# Substitutions in a minibinder against Ehrlichia trigger factor

Our target was the FKBP-type PPIase domain of trigger factor from Ehrlichia chaffeensis.

Target sequence: SDKLVIDYQNKIKGKILRGGSAKDFVLVLGKGVALREFEDQLIGMKVGESKTFPLTFPNDYGMVHLAGKTTDMSVTVKSVYVMKGM

Starting binder: QRLDPSGIYVNILLRPSFMRLLAKKIEKGEYKTFRVRFEDEEEEREVKAVVIDGFAYFYVDGRWFTYRLDQ

Modelled complex:
């Protein structure tokens, strides 16, 4: 599993989503922690690379103000670490 | 112990199955207690956080937060 340090920001209709941004966010891929669709978008990204893509939250999402919404997610990869024992 | 407010994030990316696991662990008492002073509050609160792989996850006012313990 790869460990990534990322910055991300979400927008809805061109406006920054309050509470939808983070700097130096640490994510370990393949541990069942983050939304699969989000993790899938990060596979193969390199340090310094930025990507913007639509992210749709499940209809039954436990943070109800996001349930069923689609955001414009922007991510920058700051570090990639390869974890032993995958 | 007291968490540094600058290291606390609302985690909007958690997978539903993981949130259910966290909620179940809290229900079972499988958590640690931390103190947090949120930016817009004068008083510290105690939060019940599940610690997995060096991260503390806790739920406050309809939102899940994440804090990296092993920085």
């Amino acid at each position: 599993s790869d460990k990534l340090v990322i910055d991300y920001q979400n927008k809805i209709k061109g406006k920054i989503l309050r509470g939808g941004s983070a700097k130096d966010f640490v994510l370990v891929l393949g541990k069942g922690v983050a939304l699969r669709e989000f993790e899938d978008q990060l596979i193969g990204m390199k340090v310094g690379e930025s990507k913007t893509f639509p992210l749709t939250f499940p209809n039954d999402y436990g943070m109800v103000h996001l349930a069923g919404k689609t955001t414009d997610m922007s991510v920058t990869v700051k570090s990639v670490y390869v974890m032993k024992g995958m | 112990q007291r968490l540094d407010p600058s290291g606390i994030y609302v985690n909007i990316l958690l997978r539903p199955s993981f949130m259910r696991l966290l909620a179940k662990k809290i229900e079972k008492g499988e958590y640690k207690t931390f103190r947090v002073r949120f930016e817009d509050e004068e008083e510290e609160r105690e939060v019940k956080a599940v610690v997995i792989d060096g991260f503390a996850y806790f739920y406050v006012d309809g939102r899940w937060f994440t804090y990296r313990l092993d920085q």

Every structure and binding outcome here came from computation, not measurement.

## 1. Tyrosine 9 to lysine

After we changed binder tyrosine 9 to lysine, the binder was predicted to hold the target more tightly, and this became the working design. This loop residue kept its hydrogen bond to the backbone of target Lys23 but traded Ala22 for Phe25. Nearby, binder Val10 and Ile12 gained backbone hydrogen bonds to target Tyr8, suggesting a better-seated loop.

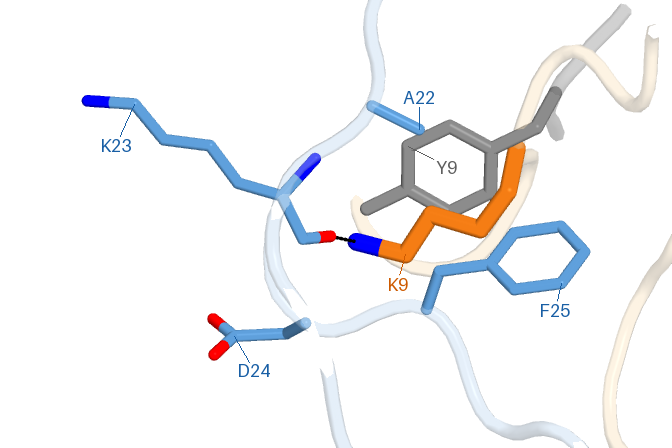
Tyrosine 9 (gray) to lysine (orange), with target Ala22 to Phe25 in blue. Each close-up shows one of several predicted models, with close polar atoms joined by dashes; the text goes by what most predictions agree on, which may be fewer bonds.

## 2. Asparagine 11 to threonine

In predicted binding, the asparagine 11 to threonine mutant badly underperformed the working design. Both side chains touched target Phe25, but neighboring binder Ile12 lost its packing and hydrogen bond with target Tyr8. Threonine branches close to the backbone, which may have distorted the loop.

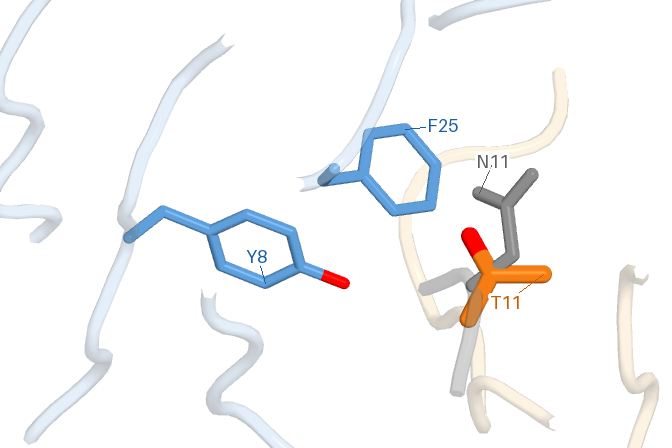
Asparagine 11 to threonine, with target Tyr8 and Phe25.

## 3. Arginine 15 to methionine

One would expect the arginine 15 to methionine mutant to bind more weakly than the working design. Methionine added packing against target Ala34 and Leu35 and removed a positive charge near target Arg36. But this loop position lost its hydrogen bond to the Ala34 backbone, which apparently mattered more.

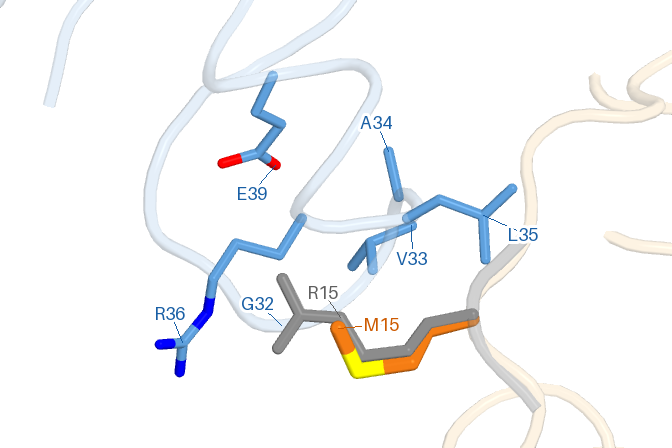
Arginine 15 to methionine, with target Gly32 to Arg36 and Glu39.

## 4. Lysine 9 to leucine

Changing lysine 9 to leucine loosened the binder's predicted hold. Leucine still rested against target Phe25, but the hydrogen bond to target Lys23 disappeared, as did the one between binder Ile12 and target Tyr8. Hydrophobic contact alone seemed insufficient here.

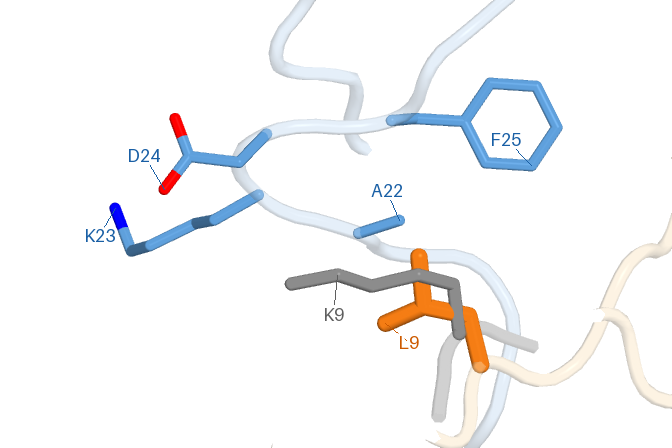
Lysine 9 to leucine, with target Ala22 to Phe25.

## 5. Valine 10 to leucine

The valine 10 to leucine mutant fell short of the working design in computed binding. It kept the backbone hydrogen bond to target Tyr8 and the contact with Gly19, while binder Leu13 came off target Phe25. Perhaps the larger side chain shifted the loop.

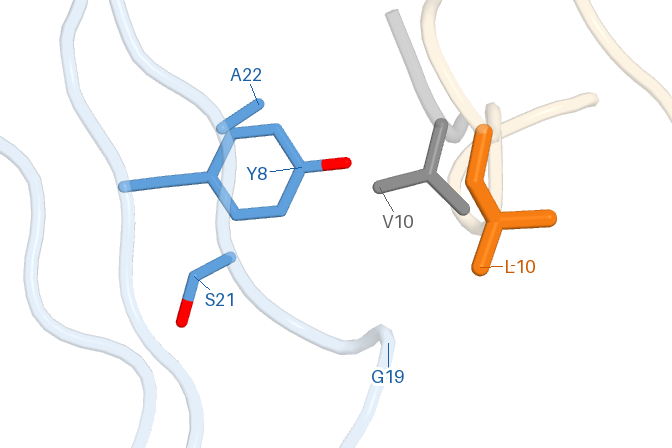
Valine 10 to leucine, with target Tyr8, Gly19, Ser21 and Ala22.

## 6. Arginine 15 to tyrosine

With arginine 15 changed to tyrosine, we would expect far weaker binding. The ring lay against target Ala34 and Leu35, but gave up both the Gly32 contact and the hydrogen bond to Ala34. A rigid ring probably could not follow arginine's path along this target loop.

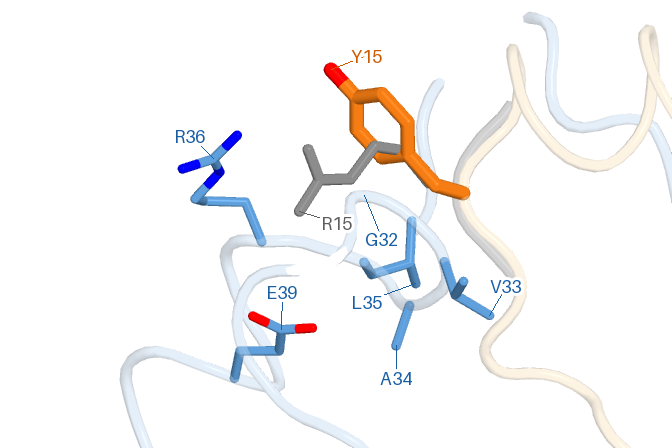
Arginine 15 to tyrosine, with target Gly32 to Arg36 and Glu39.

## 7. Arginine 15 to leucine

After we changed arginine 15 to leucine, the modelled binder held on more loosely than the working design. Like methionine, leucine covered target Gly32, Ala34 and Leu35 and kept the backbone pairing with Val33. The missing hydrogen bond to Ala34 was again the likely cost.

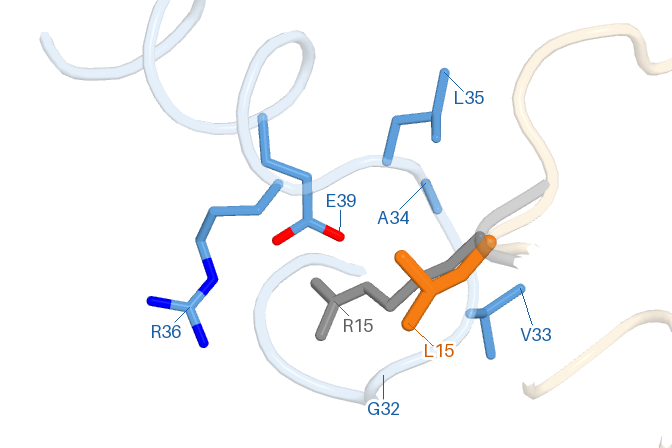
Arginine 15 to leucine, with target Gly32 to Arg36 and Glu39.

## 8. Arginine 68 to lysine

The arginine 68 to lysine mutant roughly matched the working design in predicted binding, so arginine stayed. From the binder's fourth strand, either residue leaned on target Val26 and placed a positive charge beside target Lys3. Any repulsion presumably remained.

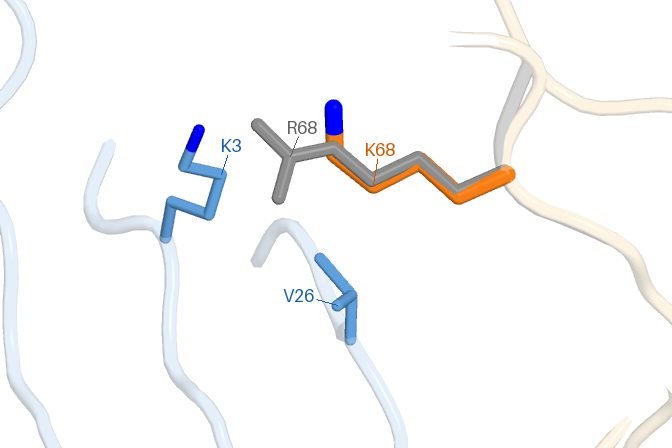
Arginine 68 to lysine, with target Lys3 and Val26.

## 9. Isoleucine 12 to leucine

We would expect the isoleucine 12 to leucine mutant to bind less tightly than the working design. Its backbone hydrogen bonds to target Tyr8 and Tyr61 survived, but the side chain left Tyr8 and reached Met63. A new salt bridge between binder Arg20 and target Asp60 did not compensate, suggesting that isoleucine's shape mattered.

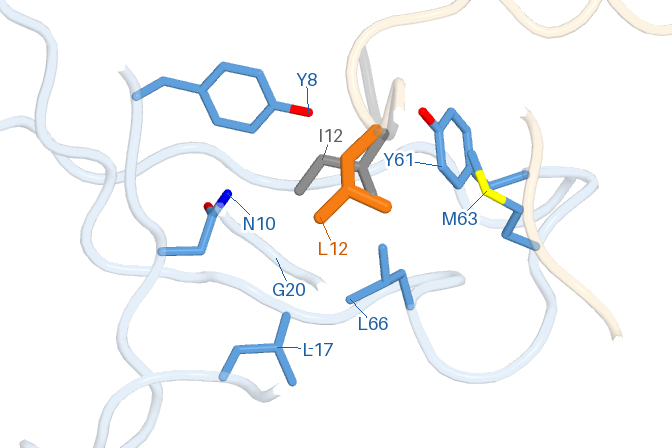
Isoleucine 12 to leucine, with target residues including Tyr8, Gly20, Tyr61, Met63 and Leu66.

## 10. Phenylalanine 55 to tyrosine

Changing phenylalanine 55 to tyrosine left the binder with a much looser predicted grip. On the binder's third strand, phenylalanine had covered target Val26 and Val28, whereas tyrosine touched only Val26. The added hydroxyl was probably a poor fit for this nonpolar patch.

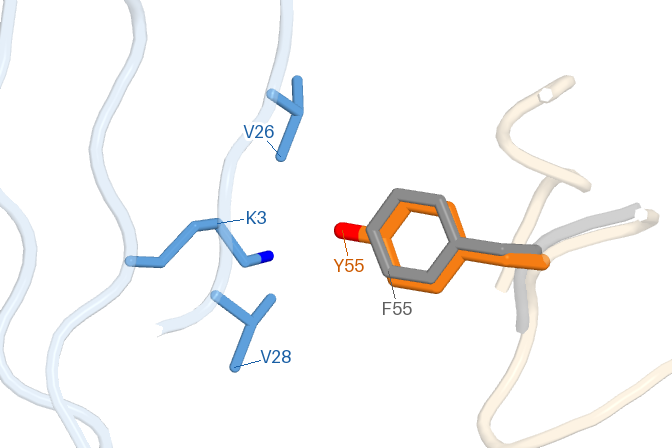
Phenylalanine 55 to tyrosine, with target Lys3, Val26 and Val28.

## 11. Asparagine 11 to histidine

Computed binding for the asparagine 11 to histidine mutant trailed the working design. The target Phe25 contact persisted, and binder Leu13 gained target Phe57 and Met73, but binder Val10 and Ile12 lost their hydrogen bonds to target Tyr8. As with threonine, the damage seemed to fall on the neighbors.

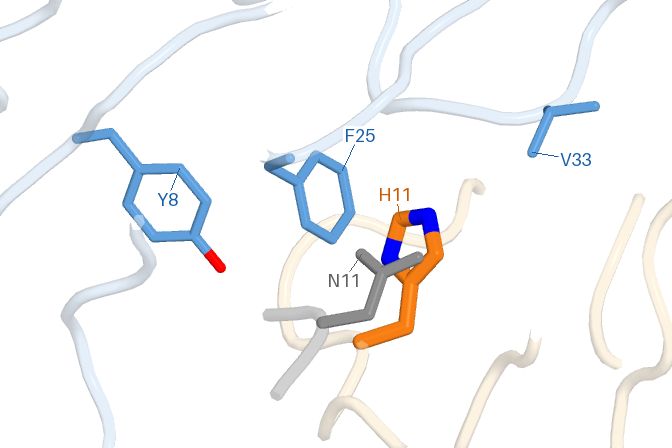
Asparagine 11 to histidine, with target Tyr8, Phe25 and Val33.

## 12. Tryptophan 64 to arginine

One would expect the tryptophan 64 to arginine mutant to bind far more weakly than the working design. Tryptophan, on the fourth strand, had pressed against target Met63, a natural partner for an aromatic ring. With arginine the complex could not be modelled reliably, so the cause remained uncertain.

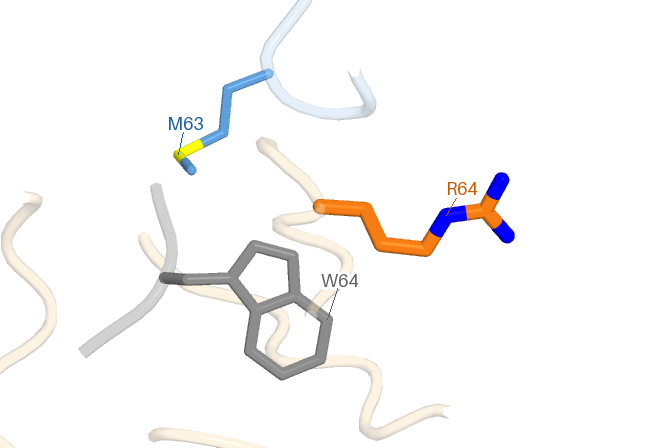
Tryptophan 64 to arginine, laid onto the earlier pose beside target Met63.

## 13. Arginine 68 to tyrosine

After we changed arginine 68 to tyrosine, the binder was predicted to hold on more tightly, and this became the working design, with Lys9 retained. Tyrosine kept the target Val26 contact while packing against and hydrogen bonding to target Lys3. Unlike lysine, it appeared to turn a repulsive neighbor into a partner.

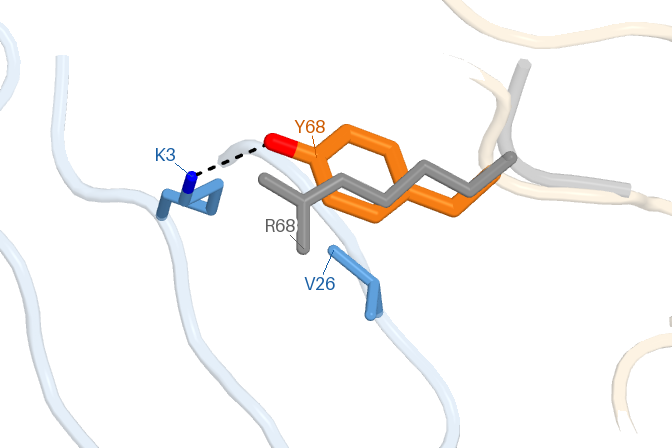
Arginine 68 to tyrosine, with target Lys3 and Val26.

## 14. Tyrosine 57 to serine

The tyrosine 57 to serine mutant fell far below the new working design in predicted binding. The third-strand tyrosine had rested on target Val33, and serine gave no dependable model of the complex. Losing the ring may have cost that contact or support within the binder itself.

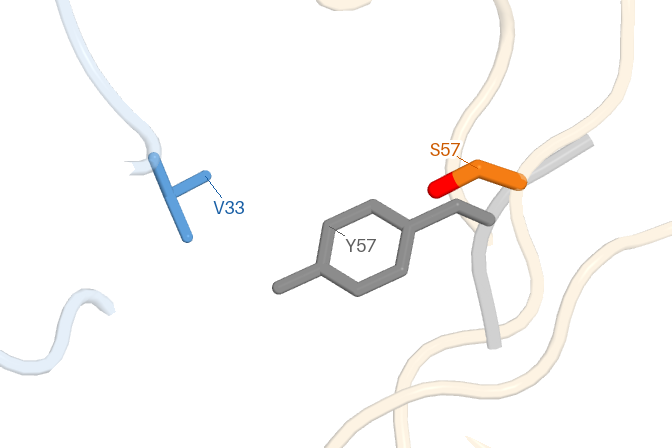
Tyrosine 57 to serine, with target Val33.

## 15. Lysine 9 to alanine

With lysine 9 changed to alanine, we would expect weaker binding. Alanine still touched target Phe25 but, like leucine, lost the hydrogen bond to target Lys23, and binder Val10 left target Gly19. Lysine's long reach and polar tip seemed to help hold the loop in place.

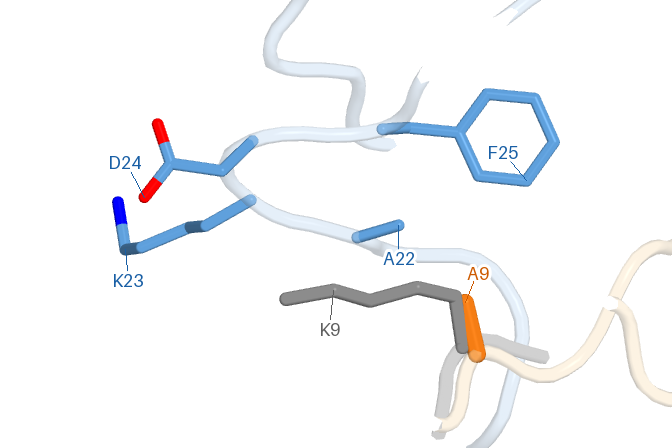
Lysine 9 to alanine, with target Ala22 to Phe25.

## 16. Phenylalanine 18 to leucine

After we changed phenylalanine 18 to leucine, the predicted hold was about as tight as before, and phenylalanine stayed. This helix position still touched target Val33, although binder Tyr57 lost that contact and binder Leu13 left target Phe25. A smaller hydrophobic side chain apparently sufficed.

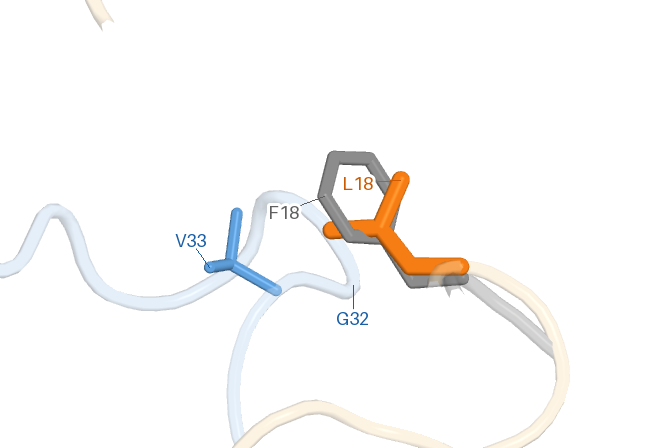
Phenylalanine 18 to leucine, with target Gly32 and Val33.

## 17. Leucine 14 to glutamate

The leucine 14 to glutamate mutant underperformed the working design in modelled binding. Both loop residues met the target only through a backbone hydrogen bond to Tyr61. Binder Arg15 gained contacts along the target loop, and binder Tyr57 lost target Val33, but these shifts offered no clear explanation.

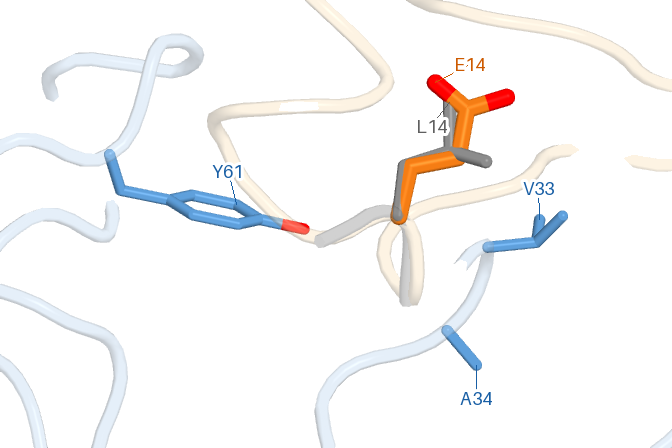
Leucine 14 to glutamate, with target Val33, Ala34 and Tyr61.

## 18. Asparagine 11 to threonine, with Tyr68 present

One would expect asparagine 11 to threonine to weaken binding in this working design too, though less sharply than before. Threonine kept the target Phe25 contact, and binder Ile12 again lost its packing and hydrogen bond with target Tyr8. The repetition strengthened the inference that asparagine supported the loop's shape.

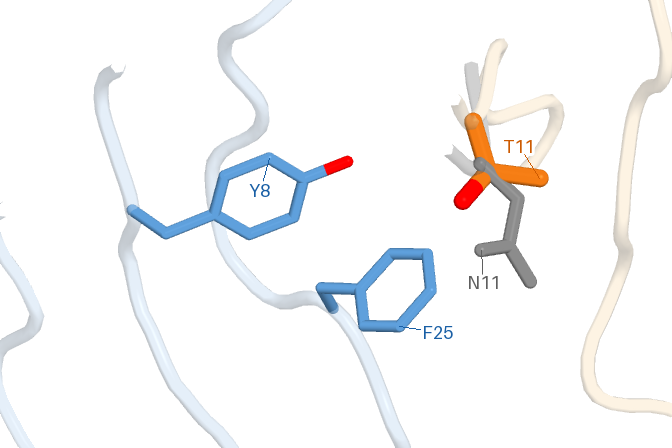
Asparagine 11 to threonine, with target Tyr8 and Phe25.

## What the predictions favored

The best design combined tyrosine 9 to lysine with arginine 68 to tyrosine. It was predicted to bind far better than the starting binder, with a confidently modelled interface.

Final binder: QRLDPSGIKVNILLRPSFMRLLAKKIEKGEYKTFRVRFEDEEEEREVKAVVIDGFAYFYVDGRWFTYYLDQ

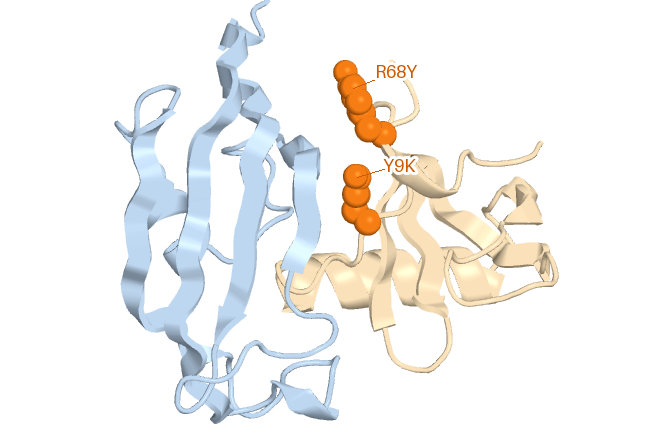
The final complex, with the target pale blue, the binder pale orange and the substituted side chains as orange spheres.

Much of the interface lay along binder residues 9 to 15, whose backbone hydrogen bonded to target Tyr8, Val33, Leu35 and Tyr61. At the ends of this loop, the predictions favored long hydrogen-bond donors, with Lys9 reaching the backbone of target Lys23 and Arg15 that of Ala34. Between them, they preferred Val10, Asn11, Ile12 and Leu14 to every replacement tried. Binder Leu13, never varied, nestled against target Tyr8, Phe25 and Phe38.

Beyond the loop, the predictions favored aromatic binder residues: Phe55 on target Val26 and Val28, Tyr57 on Val33, Trp64 on Met63, and a neutral, hydrogen-bonding Tyr68 beside Lys3. Binder position 18 accepted either phenylalanine or leucine.

They argued against nonpolar side chains at binder positions 9 and 15, tyrosine at 15 or 55, a small polar residue at 57, positive charge at 64 or 68, and substitutions that pulled the loop away from target Tyr8.